# Shaping a minibinder against a Porticoccaceae internalin

The binder covers a patch of helices and loops on internalin from a Porticoccaceae bacterium, where hydrophobic side chains lie between charged ones. All structures and effects on binding described here come from computation, not experiment.

Target sequence: MKLFTIGLTFLFLIGCERYQVTINERQIYAPEQLFTDYQIPDPGLNSCIKQAILDRSIKRAEGLRSINCSYAGISNLDGLKRFTGLTTINLANNNLTDIKALMFFGQLSRLDLSGNESVPCTDIEALRELLPSELVAPENCL

Starting binder, 81 residues: DEERERLEELAEQLTPEQRRILERVRRRFIRYVRNPEHEELLEEIEEMIIIFLLDGEEDIELLINALFQKFLRFIEAQEQQ

Structure prediction before any mutation:
């Protein structure tokens, strides 16, 4: 066995990839019951959702109750409706124009859309009529 | 009345299958209507459903369920008054 003597520590790490073992020990031992069955094309939204799932150990889509995706450069909400259990959504300071996906959250109580200056104010008013709780509107719709 | 007439004109743009969806929605929701404010909200919900149907929404049943949850929460909140 010559693997130990040739600085094969690099090759030893490569061998660990068979089990999806990474250099990051935290990922190696993380419970792999996390929810992964979703597709979100927007890179900012995808990163935010992935982090929220990790931070809260979400195992089912319905278990994700709250997200803070402010200042994430988000312009496309496709795929967000997968998470039907959301009650609080912060999307402040993004680049949204189409907010129709937000109608899919029947339990939504708190929504922050401030700083999304390109959302039609008529769409904000339609959303406000269907939300029973709190909506923070874009400043140009006040 | 005028809003109901407008909804019927919008609904004429639906296919027969889409119209049957809208009729099922109304039958489900109407059972919970207690006053004119509930009827007004139901009409807004019907209009929203028509818009999504005309846009070709593939997850229309998911939308209907979300709007039903919102409708019930509105009724519940109003009854607290």
């Amino acid at each position: 066995m010559k693997l130990f003597t040739i600085g094969l520590t690099f090759l030893f790490l490569i061998g660990c990839e068979r089990y999806q073992v990474t250099i990051n020990e935290r990922q190696i031992y993380a419970p792999e019951q996390l929810f992964t069955d979703y597709q979100i094309p927007d890179p900012g939204l995808n990163s935010c959702i992935k982090q929220a799932i990790l931070d809260r150990s979400i195992k089912r889509a319905e278990g994700l109750r709250s997200i803070n995706c402010s200042y994430a450069g988000i312009s496309n909400l496709d795929g967000l409706k997968r998470f039907t259990g959301l009650t609080t959504i912060n999307l402040a300071n993004n680049n949204l124009t189409d907010i129709k996906a937000l109608m899919f959250f029947g339990q939504l109580s708190r929504l922050d859309l401030s700083g999304n200056e390109s959302v039609p104010c008529t769409d904000i008013e339609a959303l406000r009529e269907l939300l029973p709780s709190e909506l923070v509107a874009p400043e140009n719709c006040l | 009345d005028e809003e109901r007439e407008r909804l019927e004109e919008l609904a004429e743009q639906l296919t027969p299958e889409q119209r049957r969806i809208l009729e099922r929605v109304r039958r489900r929701f109407i059972r919970y209507v207690r006053n004119p404010e509930h009827e007004e909200l139901l009409e807004e919900i019907e209009e929203m459903i028509i818009i999504f149907l005309l846009d070709g929404e593939e997850d229309i049943e998911l939308l209907i369920n979300a709007l039903f949850q919102k409708f019930l929460r509105f009724i519940e909140a109003q009854e607290q008054q």

The binder's third and fourth helices lie across the target's Met103, Phe104 and Leu130 and its loop around Gly106, with target Lys81, Lys100 and Glu129 at the edges. Each mutant is built on, and compared with, the best design so far, called the template.

## Helix 4 and its neighbours

Will F52A/K70Q/R73K let the binder engage the target more strongly? No, far less strongly, the prediction says. In the template, Phe52 rests on target Lys100, Met103 and Phe104, while Lys70 and Arg73 meet the Gly106 loop. Losing the aromatic ring could hollow out the interface, but the mutant has no reliable placement to confirm this.

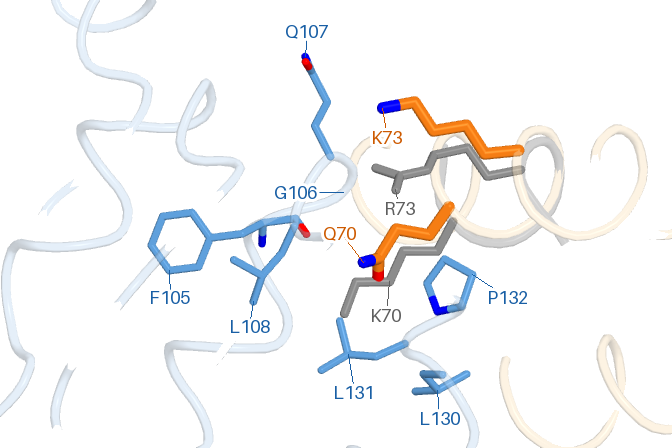
K70Q/R73K overlaid on the template's pose near target Gly106 and Gln107, with old side chains gray, new ones orange and target residues blue. Only one of the repeated predictions is pictured each time, with dashes for its possible hydrogen bonds; the text goes by what most predictions agree on, which may be fewer bonds.

Would L62Q/L72M be preferred over the template? No, their predicted binding is about equal. Leu62 lies against target Thr84 and Phe104. Glutamine keeps Phe104 and trades Thr84 for a hydrogen bond to the Lys81 backbone, perhaps an even exchange. Binder position 72 makes no lasting contact either way.

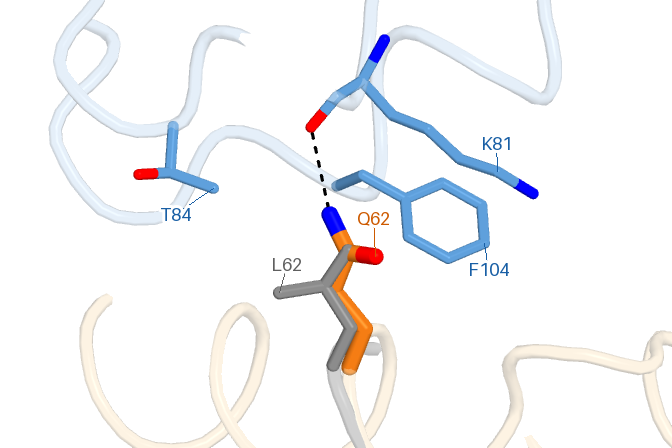
L62Q beside target Lys81, Thr84 and Phe104.

Does predicted binding rise after E57R/K70R? No, it falls steeply, and the binding position becomes uncertain. Glu57, in the binder's loop, forms a salt bridge with target Lys81, so arginine would replace attraction with repulsion. The bulkier Arg70 may also fit poorly between target Gly106 and Leu130.

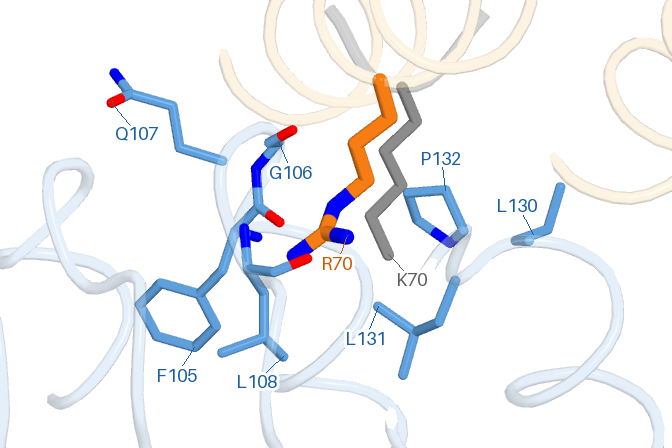
K70R overlaid on the template's pose near target Gly106 and Leu130.

Will L62E/A66V/K70Q strengthen the hold? No, it is predicted to be much weaker, with no dependable docking. Binder Leu62 and Ala66 both lie on target Phe104. A charge beside that ring or a branched valine crowding it could be responsible, though neither is separated from the Gln70 change.

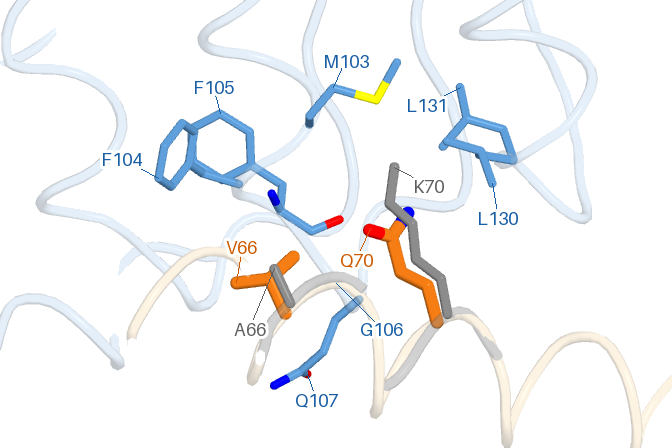
A66V and K70Q overlaid on the template's pose near target Phe104 and Gly106.

Would E57H/L63H/R73W be favored? No, the template is expected to bind far better, and the mutant cannot be placed with confidence. The changes probably cost the salt bridge to target Lys81, put a polar ring against Met103 and Phe104, and remove Arg73's hydrogen bond to the Gly106 backbone.

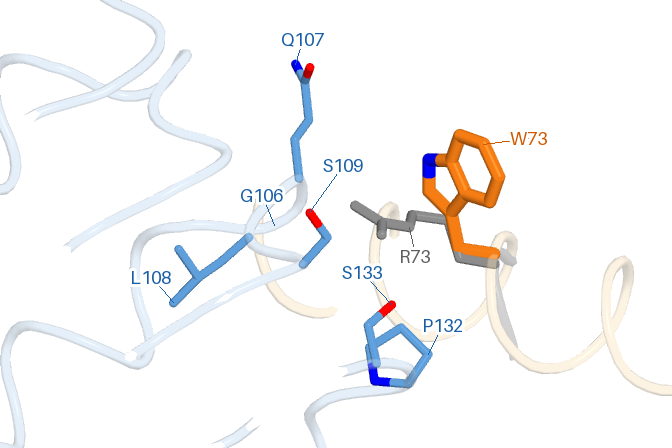
R73W overlaid on the template's pose near target Gly106, Gln107 and Pro132.

Does modelled binding rise after L41N/A66G/Q69E? No, it drops sharply, leaving no clear arrangement. Binder Leu41 only grazes target Glu129 and Leu130, while Ala66 meets Phe104 and Gln69 meets Gly106. Glycine gives up a packing methyl group and may loosen the helix, and glutamate may be unwelcome near backbone oxygens.

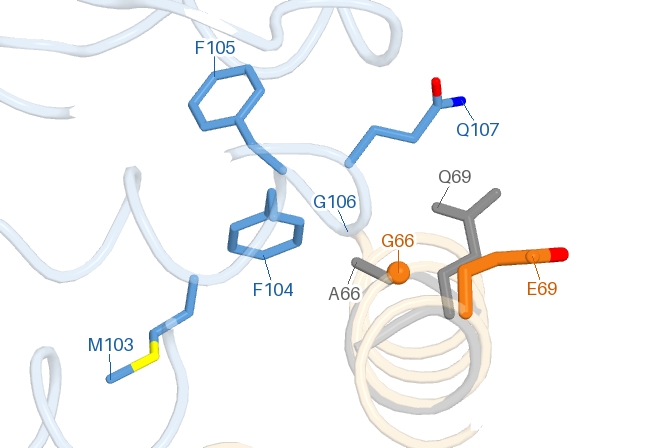
A66G and Q69E overlaid on the template's pose near target Phe104 and Gly106.

Will L62R/Q69Y make the binder engage more strongly? No, much less strongly in the model, which finds no convincing fit. Arginine replaces a leucine packed on target Phe104 and brings positive charge toward Lys81. Tyrosine may be too bulky where Gln69 lies against target Gly106.

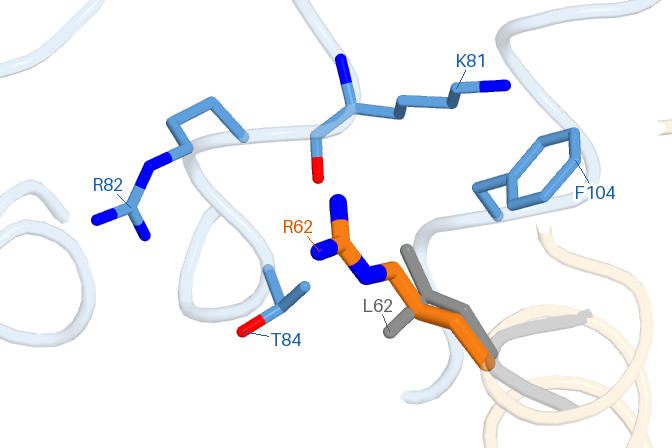
L62R overlaid on the template's pose near target Lys81, Arg82 and Phe104.

## Helix 3 and the loop around target Gly106

Would E44R/D55E/K70Q be preferred? Yes, it is predicted to bind better, and it becomes the template. Arg44 packs on target Glu129, where Glu44 brought a like charge. Gln70 hydrogen-bonds to the backbone of target Phe105, Gly106 and Leu108, whereas lysine only packed against Gly106 and Leu130. These gains plausibly outweigh the salt bridge to target Lys100 that Asp55 made and Glu55 lacks. Gln70 also appears in two earlier, much weaker mutants, so its company evidently matters.

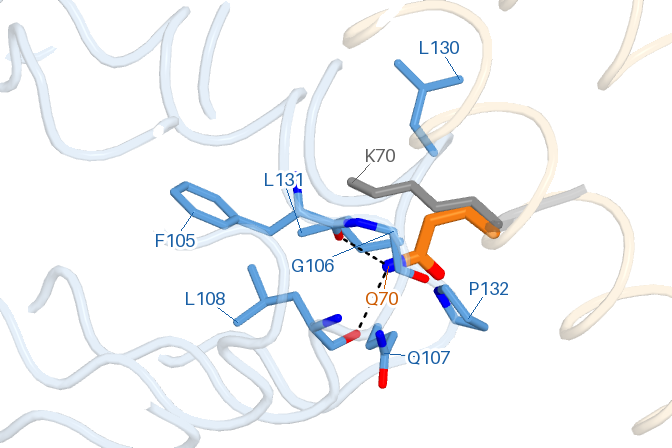
K70Q beside target Phe105, Gly106, Leu108 and Leu131.

Does predicted binding rise after M48Q/E55K? No, it falls. Gln48 touches target Met103 and Leu130 as methionine does, but a polar amide probably suits those greasy partners less. Lys55, like Glu55, only brushes target Lys100, though now with a like charge.

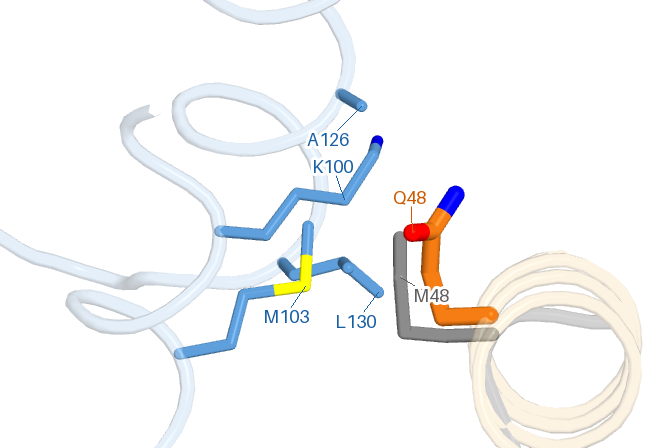
M48Q beside target Met103 and Leu130.

Will L63M/Q69E/R73D tighten the interaction? No, the computed binding is far weaker and its geometry unresolved. The template's Arg73 hydrogen-bonds to the backbone of target Gly106, Gln107 and Leu108. Aspartate is short and cannot donate such bonds, and Glu69 adds another acid nearby. Met63 also alters the packing on target Met103 and Phe104.

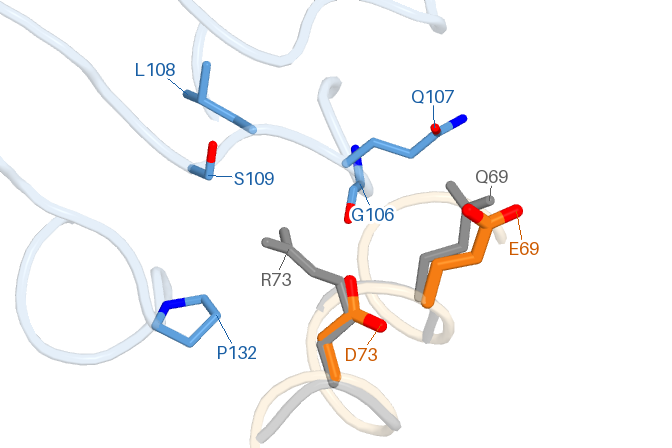
Q69E and R73D overlaid on the template's pose near target Gly106, Gln107 and Leu108.

Would L41V/R44N be favored? No, the template is predicted to bind better. Leu41 packs on target Leu130 in this template, and the shorter valine hardly reaches it. Asn44 hydrogen-bonds to target Glu129 but offers no opposite charge. Binder Met48 also loses Leu130 and Phe52 loses Met103, suggesting that the helix sits less snugly.

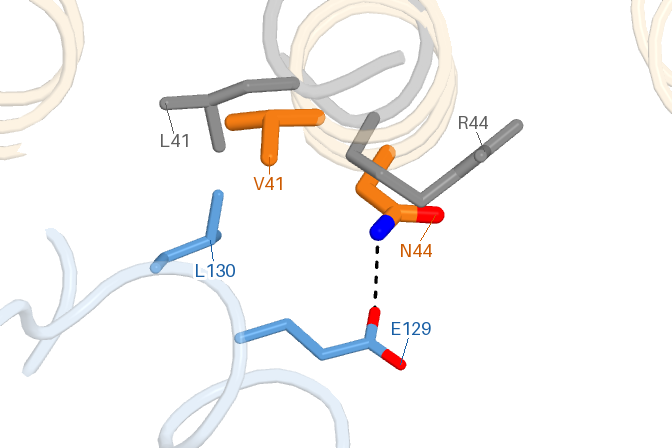
L41V and R44N beside target Glu129 and Leu130.

Does computed binding rise after M48W/L63I/R73Y? No, it falls a long way, and no trustworthy complex emerges. Binder Met48 and Leu63 share target Met103, where a large indole or a branched isoleucine may not fit. Tyrosine is unlikely to reproduce Arg73's several backbone hydrogen bonds.

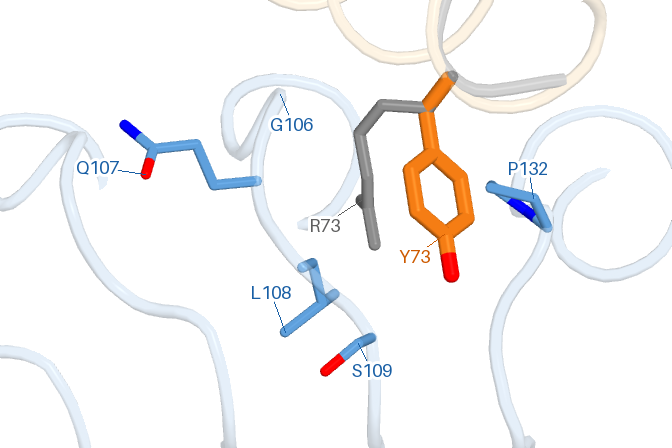
R73Y overlaid on the template's pose near target Gly106, Gln107 and Leu108.

## The rim and the patch around target Phe104

Will E3L/E40H let the binder engage more strongly? Yes, more strongly by prediction, and this mutant is the new template. The contacts explain little: position 3, in helix 1, stays off the target, and His40 just skims target Glu129, which Glu40 did not steadily touch. Less negative charge near that glutamate may help.

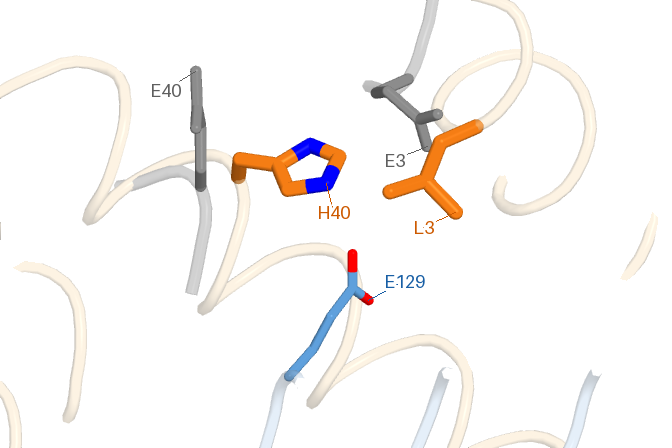
E3L and E40H, with target Glu129.

Would F52I/E57D/L67F be preferred? No, the template is expected to bind much better, and the mutant's placement is doubtful. Isoleucine lacks Phe52's broad ring, and aspartate may be too short to reach target Lys81. Phenylalanine adds bulk where Leu67 lightly touches target Met103 and Leu130.

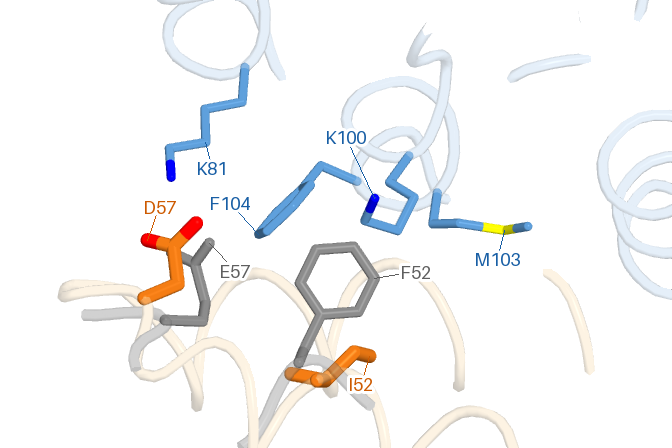
F52I and E57D overlaid on the template's pose near target Lys81, Lys100, Met103 and Phe104.

Does predicted binding rise after F52A/R73K? No, it falls greatly. Ala52 loses all of phenylalanine's contacts with target Lys100, Met103 and Phe104. Lys73 keeps the hydrogen bond to the target's Leu108 backbone but lets go of Gln107. New packing of binder Met48 on Ala126 and Leu67 on Leu130 apparently cannot compensate.

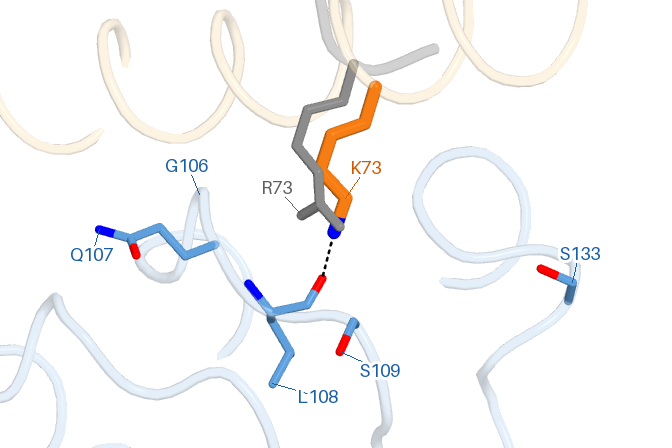
R73K beside target Gln107 and Leu108.

Will L62Q/Q80A strengthen engagement? No, it is modelled as weaker. Gln62 again keeps target Phe104 and swaps Thr84 for the Lys81 backbone, while binder position 80 has no stable contact before or after. An earlier L62Q mutant was neutral, so the different template or the accompanying change may matter, but the contacts do not say which.

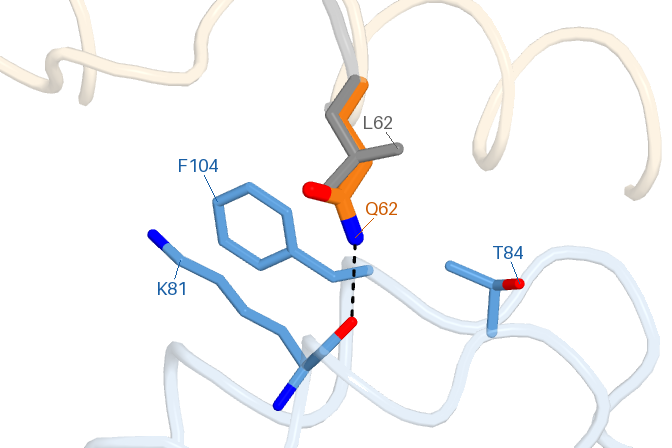
L62Q beside target Lys81, Thr84 and Phe104.

## The whole interface

The best design carries E3L/E40H/E44R/D55E/K70Q. It is predicted to bind far better than the starting binder, with a confidently modelled interface in which Arg44 forms a salt bridge with target Glu129 and Ile45 packs on Leu130.

Final binder: DELRERLEELAEQLTPEQRRILERVRRRFIRYVRNPEHEHLLERIEEMIIIFLLEGEEDIELLINALFQQFLRFIEAQEQQ

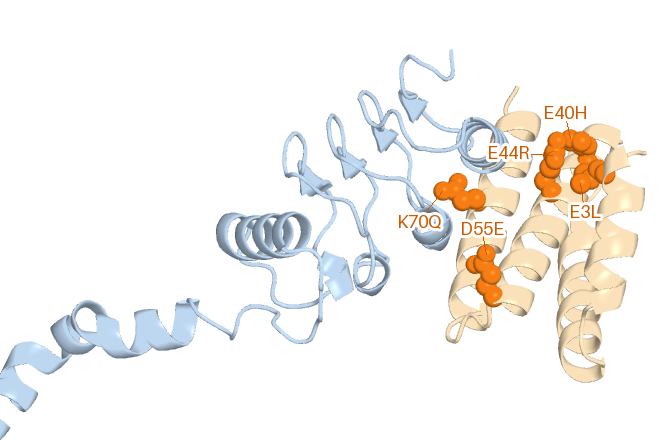
The final complex, with the target pale blue, the binder pale orange and the side chains that differ from the start as orange spheres.

The predictions favor a close-fitting hydrophobic centre over target Met103 and Phe104: aromatic Phe52, flexible Met48, leucines at 62 and 63, and a small Ala66. Along the target's Gly106 loop, they favor hydrogen-bond donors that reach the backbone, Gln70 and Arg73, with neutral Gln69 alongside. At the edges they favor opposite charges, with binder Glu57 and Asp59 facing Lys81 and Arg44 facing Glu129.

They count against shrinking Phe52, replacing Arg73, crowding or charging the hydrophobic centre, and setting like charges face to face. Every mutant combines several changes, so these preferences are inferences rather than the isolated effects of single residues.